The surface this binder covers on its target, a heme-binding protein, is made of short helices, loops and a bit of strand. Proline, alanine and leucine form a nonpolar patch there, accompanied by exposed backbone groups and a few charged side chains. The binder is a helical minibinder of 73 residues.

Target sequence: MKKILMLAALCSLGSLSAFSANATITQTILSAEDAAKLITVATEKAQSLHANVCIAIVDQAGQLMSFKRMDNAPVGCIDSSILKARAGALYHTPTDKYMGRANGAEPAIATLPGMVPLGGGNPIVYRDAVIGSVGVSGSANPNEIEIAKAAAESLK

Starting binder sequence: DERRQRREVLIRLRFLLRLSRRLSRAQGNPRAALRIVRRIRRAIRRLRRGEDPDAAEAEYARLFAEAKAIFGY

Folding the sequences together gives this model.
């Protein structure tokens, strides 16, 4: 009983902490474990489409977290999948939406820093926040879009 | 108008040039990649010299498809 009362008194002293840091925010960060699971989901989707692709998972700043090149995927898909993933992370929208705009009346969006208006980049949205992005290259563009979307949407 | 169309096609060709040069370097600048880069530069030059913007748009579509086949994007 006396030891429990001493612990209660120590807890009440901790409540004297100032709230001066209320200008900070808390953000959800994509884990390395979940990035690896997204690679698995994307790989299975690619296999179901008979597509051999590169799959890149980036964080919310567009920095690489996980990567896979499937057997027989063309080497050019390495950089392009990373670039598509980054564009999705930086601009919070699937890159096929930007592809449509750039091929239409707004080609100037291709000049934005880190913009790649090529389908196959897809933001990962968790609790209404973009926490990362998936990028897919190396196949027909509809396959790349579908694979990136399936992986990005698998995180619940 | 034609001034706007010319500007828009030029932006598209310059994007394709930047992308193709980056992907070419990543692959060690193979001859096929250097040839497509050179063709994109020529298309830009022709457009700036007054080539019909509709012809330049058609050439952009061909160059885009060929670059995609070479680079795998």

The binder's first helix runs across the site, from the target's Ala102 to Ala110 segment, past Pro117 and Leu118, to the helix carrying Asp79 and Leu83. Its third helix and C-terminal tail reach the target's Lys84, Leu118, Gly138, Ser139 and Glu144. Each mutant below is made from the best design so far and compared with it. All structures and outcomes are computed predictions, judged at the interface, and none is a measurement.

## Mutant 1: R12I/R18Q/L23N

Three residues change on the binder's first helix. Arg12 hydrogen bonds to the backbone of the target's Ala102, Asn103 and Gly104 and leans on Pro107. Arg18 bonds to the backbone of target Ala110, and Leu23 rests against target Asp79.

The mutant ranks far lower than the starting design, and the prediction cannot place it reliably on the target. Isoleucine has no side-chain donors to replace those of Arg12, which is a plausible cause, though the other two mutations may share the blame.

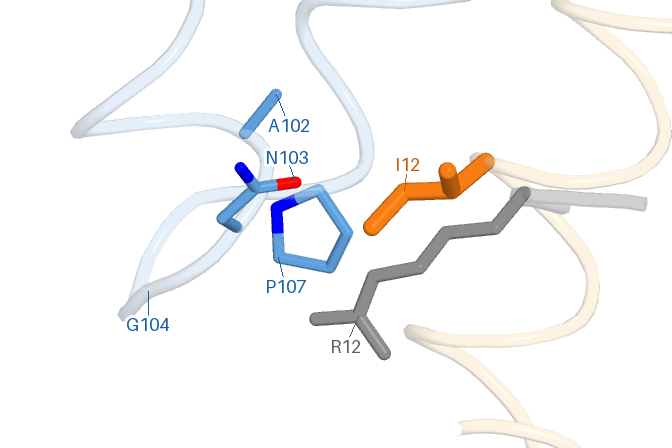
R12I beside target Ala102, Asn103, Gly104 and Pro107, with the old side chain in gray, the new one in orange and target residues in blue. Each close-up shows one of several predicted models, with close polar atoms joined by dashes; the text counts only contacts that most of the models share.

## Mutant 2: R22F

Arg22, further along the first helix, lies against the target's Leu83. Replacing it with phenylalanine is predicted to weaken binding.

The ring keeps the Leu83 contact and also touches target Asp79, so touching more of the target does not guarantee a gain. Perhaps the acidic Asp79 prefers a positive neighbor to a nonpolar one.

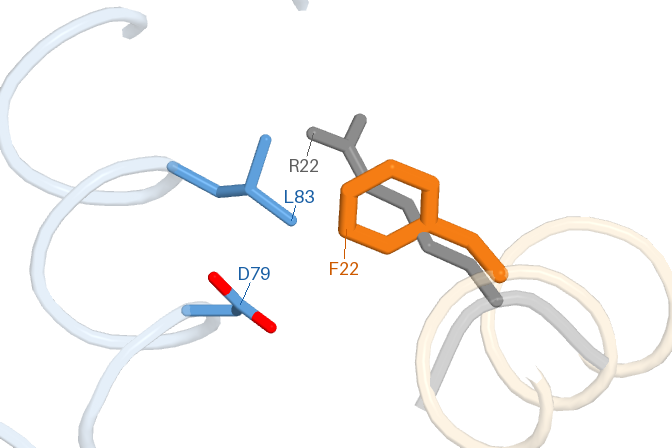
R22F with the target's Asp79 and Leu83.

## Mutant 3: Y60H/K68Q/Y73A

On the binder's third helix, Tyr60 only grazes target Asn103, while Lys68 forms a salt bridge with target Glu144 and a hydrogen bond to the backbone of Ser139. The terminal Tyr73 sits against target Leu118 and bonds through its own backbone to Lys84.

This combination underperforms badly in silico and yields no dependable binding geometry. Glutamine cannot form the salt bridge, and alanine offers Leu118 little to pack against. Either loss could matter, but this mutant does not separate the mutations.

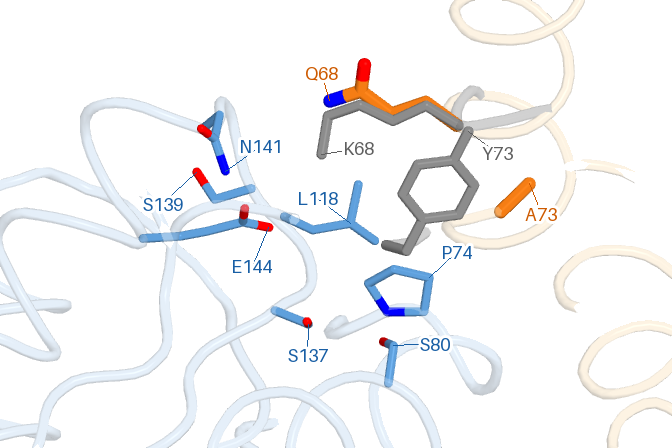
Y73A and K68Q, with the mutant overlaid on the earlier design's pose, near target residues including Leu118, Ser139 and Glu144.

## Mutant 4: Y73L

Here Tyr73 alone changes, with leucine taking its place beside the target's Leu118 and Lys84. The mutant ranks about level with the starting design, which stays the best design so far.

Leu73 preserves both contacts, and the binder's Phe71 gains a backbone hydrogen bond with target Cys77. Apparently a sizable nonpolar side chain can serve here without an aromatic ring or a hydroxyl.

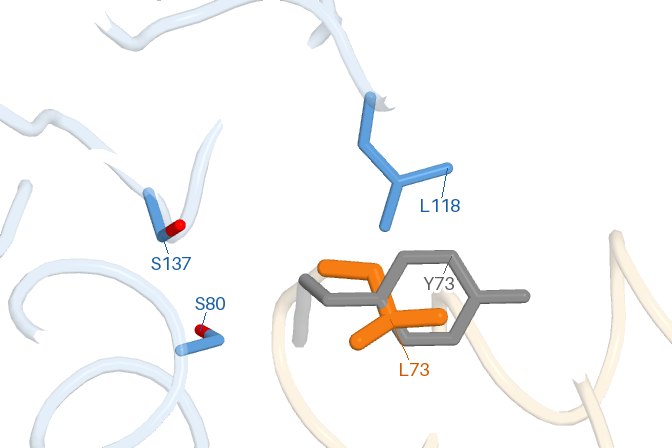
Y73L near the target's Ser80, Leu118 and Ser137.

## Mutant 5: E8Y/I11V/F15Y

These first-helix positions face the target's nonpolar patch. Glu8 touches Pro107, Ile11 covers Pro107 and Ala108, and Phe15 nestles among Ala110, Pro117 and Leu118.

The mutant is expected to be a much weaker binder, and its placement on the target is uncertain. Valine shortens the reach of position 11, while tyrosine at 15 would bring a hydroxyl into greasy surroundings. Both are reasonable suspects, though neither is tested alone.

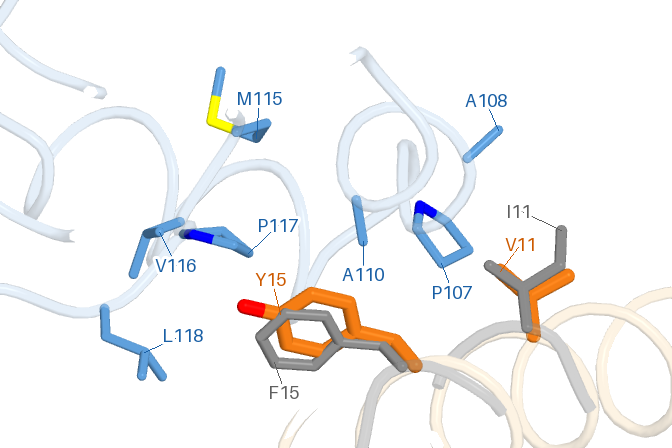
F15Y and I11V with target residues including Pro107, Ala108, Ala110, Pro117 and Leu118.

## Mutant 6: Y73F

This mutation removes just the hydroxyl from Tyr73, the tail residue that contacts the target's Leu118 and Lys84. It is predicted to stabilize the complex, and Y73F is carried forward.

Phe73 makes the same packing contact and backbone hydrogen bond, so the contacts alone do not explain the gain. Since leucine only matches tyrosine, the site may favor a broad ring that has no polar tip to strip of water.

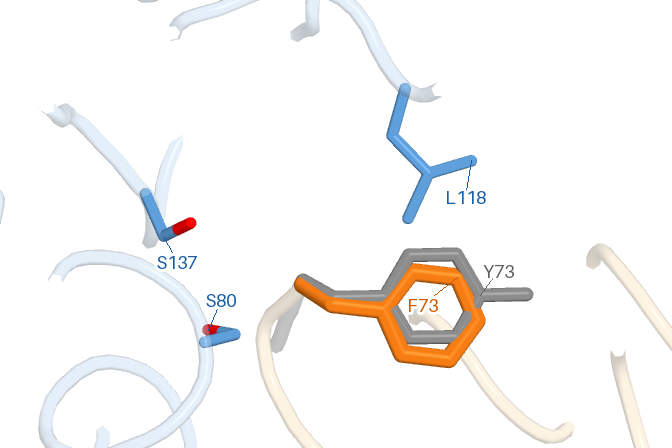
Y73F alongside target Ser80, Leu118 and Ser137.

## Mutant 7: R18K

The binder's Arg18, which hydrogen bonds to the backbone of target Ala110, becomes lysine. Predicted binding is essentially unchanged, and arginine stays.

Lys18 makes no persistent contact with the target. That suggests this hydrogen bond is dispensable, at least while the side chain remains long and positively charged.

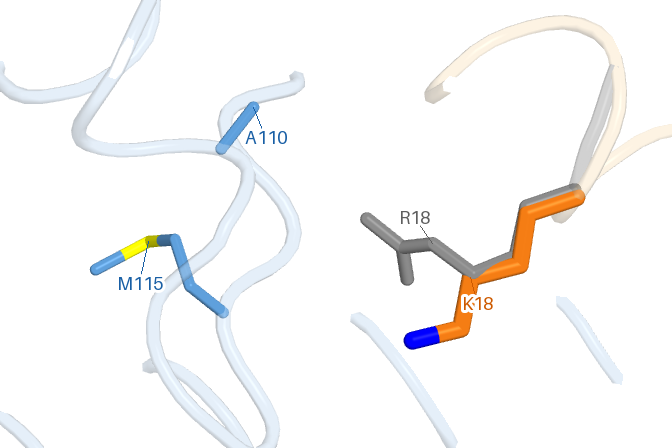
R18K with the target's Ala110 and Met115.

## Mutant 8: F15L

Leucine replaces the binder's Phe15, whose ring sits among target Ala110, Pro117 and Leu118. The mutation is predicted to destabilize the complex severely.

No trustworthy bound arrangement emerges, and this time a single mutation is responsible. Being nonpolar is evidently not enough at position 15: the patch probably needs the size and flat face of the ring. The earlier triple mutant containing F15Y is consistent with a demanding fit.

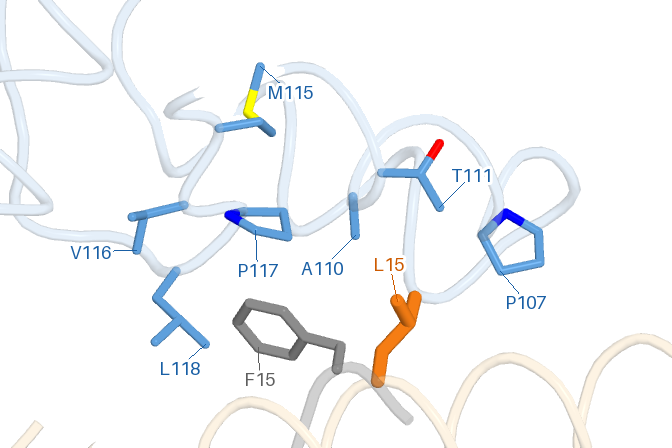
F15L amid target residues including Pro107, Ala110, Pro117 and Leu118.

## Mutant 9: L23H

In the best design so far, Leu23 lies against the target's Asp79 and Ser80. With histidine there, the design ranks lower.

His23 touches target Gly76 and Ser80 and hydrogen bonds to the Gly76 backbone. Elsewhere, binder Arg22 gains a salt bridge with Asp79, and the backbone of binder Gly72 bonds to Ser137. These additions do not explain the decline. They may simply fail to repay the cost of burying a polar ring where leucine fits.

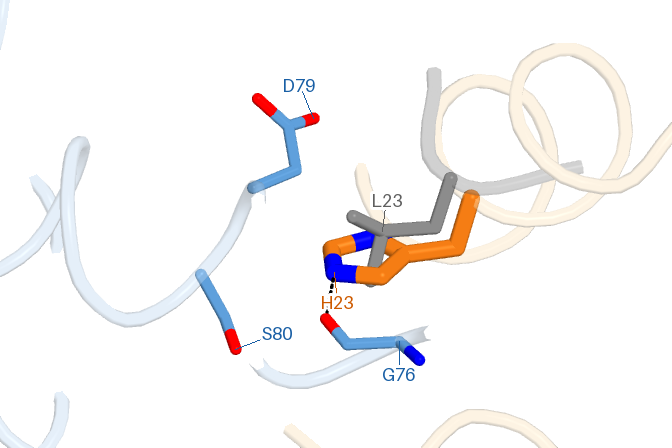
L23H next to target Gly76, Asp79 and Ser80.

## Mutant 10: R21E

Arg21 sits on the binder's first helix with no lasting target contact, and glutamate reverses its charge. The two versions perform about equally in silico, so the mutation is not kept.

Glu21 does not engage the target either, which probably explains why so drastic a chemical change matters so little.

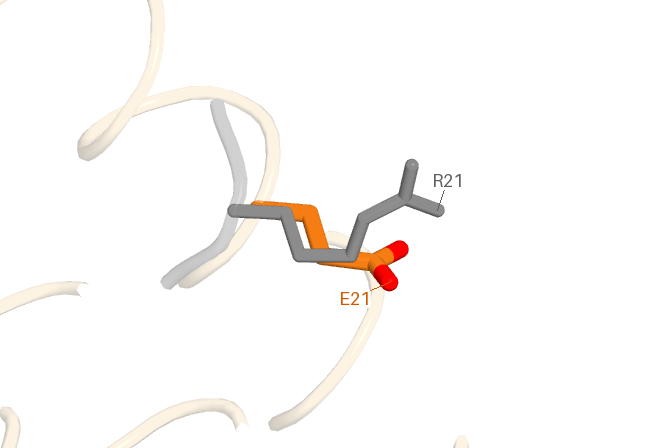
R21E, with no target residue close enough to be drawn.

## Mutant 11: R18M

Methionine now replaces Arg18, the binder's hydrogen bond donor to target Ala110. The result is expected to be a weaker binder.

Met18 has no stable target contact. Lysine loses the same bond without penalty, so the likelier explanation is the loss of positive charge or of a water-friendly tip at this position.

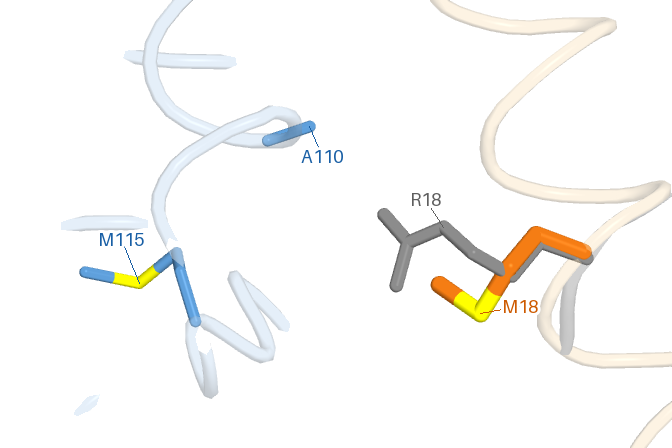
R18M near target Ala110 and Met115.

## Mutant 12: L23Y

The binder's Leu23, resting on target Asp79 and Ser80, becomes tyrosine. This mutant ranks far below the best design so far.

The prediction finds no convincing way to seat it. With histidine also unfavorable, a likely reading is that the space against this target helix suits a compact aliphatic group better than a rigid, polar ring.

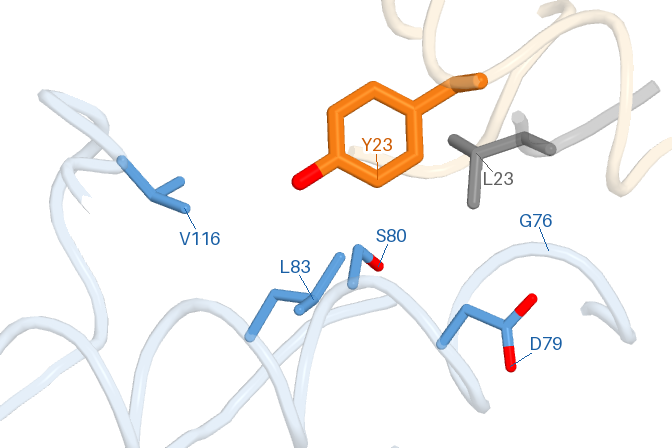
L23Y with target Gly76, Asp79, Ser80, Leu83 and Val116.

## Mutant 13: I11M

Ile11 on the first helix covers the target's Pro107 and Ala108. Swapping it for methionine is predicted to strengthen binding, and I11M joins Y73F in the best design so far.

Met11 touches the same residues, while binder Arg12 loses its packing against Pro107. The gain may come from a flexible, unbranched side chain molding more closely to this surface, although the contacts do not establish that.

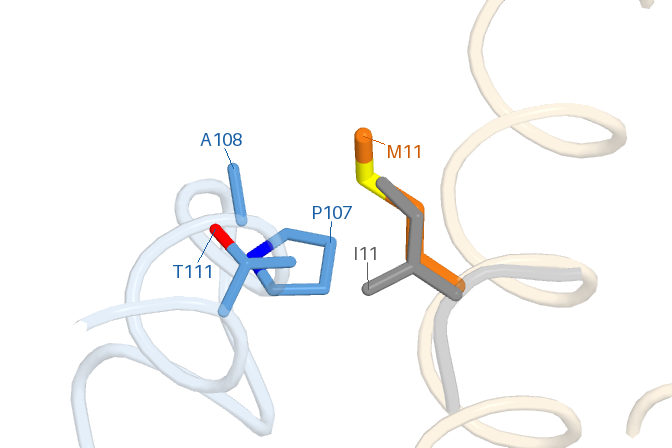
I11M beside the target's Pro107, Ala108 and Thr111.

## Mutant 14: E8F/L19V/K68L

The binder's Glu8 touches target Pro107, and its Leu19 lightly brushes Leu83 and Leu118. Its Lys68 supplies the salt bridge to Glu144 and the hydrogen bond to the Ser139 backbone.

Together, the mutations are predicted to weaken binding sharply, leaving the complex without a reliable structure. Leucine can make neither of lysine's polar interactions. Both mutants that remove Lys68 fare very poorly, which hints at its importance, but each carries other mutations too.

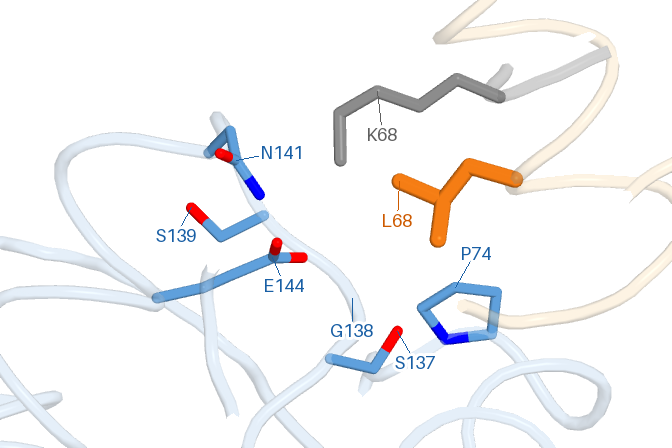
K68L near target residues including Gly138, Ser139, Asn141 and Glu144.

## Mutant 15: R22F

Phenylalanine again replaces Arg22 against target Leu83, now in a binder carrying Met11 and Phe73. This time the mutant ranks about the same as the best design so far, and it is not adopted.

Phe22 touches Asp79 and Leu83 as before. Meanwhile, binder Leu23 loses contact with Asp79, and binder Gly72 loses its backbone bond to target Gly138. Gains and losses may cancel, and the contrast with mutant 2 suggests that the effect depends on the rest of the binder.

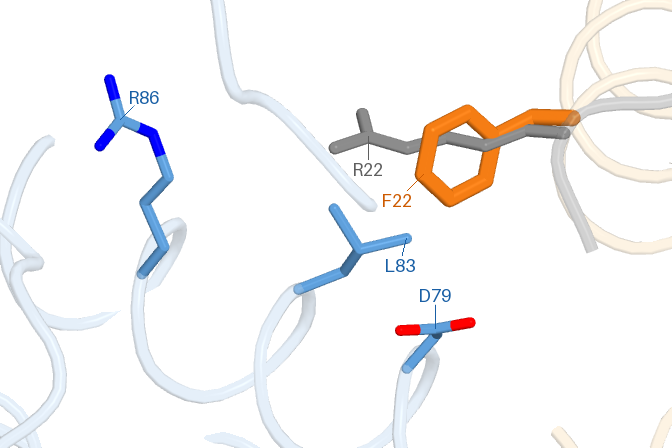
R22F with target Asp79, Leu83 and Arg86.

## Mutant 16: E8H/R22F/N29D

On the binder's first helix, Glu8 touches target Pro107 and Arg22 touches target Leu83. Asn29, in a binder loop, has no regular contact with the target. This mutant outperforms the best design so far in silico, and all three mutations are kept.

His8 reaches target Ala105 as well as Pro107, Phe22 lies against Asp79 and Leu83, and Asp29 still has no steady partner on the target. R22F alone is neutral in this background, so the gain seems to need at least one of the others. The wider packing of His8 is a candidate, but an indirect effect of Asp29 or a joint effect is also possible.

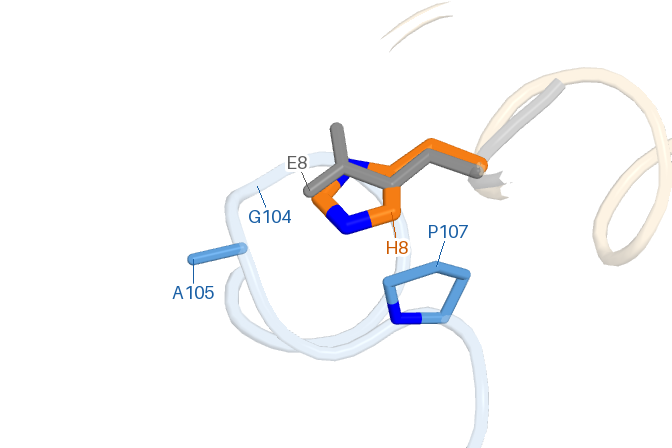
E8H beside target Gly104, Ala105 and Pro107.

## What this target wants from a binder

The best design overall carries E8H/I11M/R22F/N29D/Y73F. It ranks far higher than the starting design, and its interface is predicted with confidence.

Final binder sequence: DERRQRRHVLMRLRFLLRLSRFLSRAQGDPRAALRIVRRIRRAIRRLRRGEDPDAAEAEYARLFAEAKAIFGF

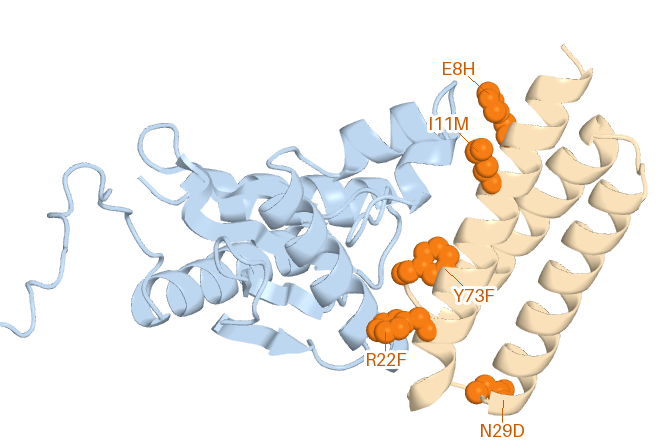
The final complex, with the target in pale blue, the binder in pale orange and the side chains changed by E8H/I11M/R22F/N29D/Y73F as orange spheres.

The predictions favor well-fitted nonpolar side chains over the target's proline, alanine and leucine patch. The clearest case is binder Phe15, set among Ala110, Pro117 and Leu118. Methionine is preferred to isoleucine at position 11, over Pro107 and Ala108. Phenylalanine is preferred to tyrosine or leucine at 73, where it joins binder Phe64 against Leu118. Position 23 does best with leucine against target Asp79 and Ser80.

Around this core, the favored designs keep their polar anchors: Arg12 to the target backbone from Ala102 to Gly104, and Lys68 to target Ser139 and Glu144. The evidence for both comes only from combined mutations. Position 18 accepts arginine or lysine, position 21 tolerates a charge reversal, and His8, Phe22 and Asp29 are supported as a group.

The predictions argue against shrinking Phe15 to leucine, putting a polar ring at 23, trading the charge at 18 for methionine, or using combinations that remove Arg12 or Lys68. Added contacts alone are a poor guide on this surface, where the shape and polarity of each side chain appear to matter more.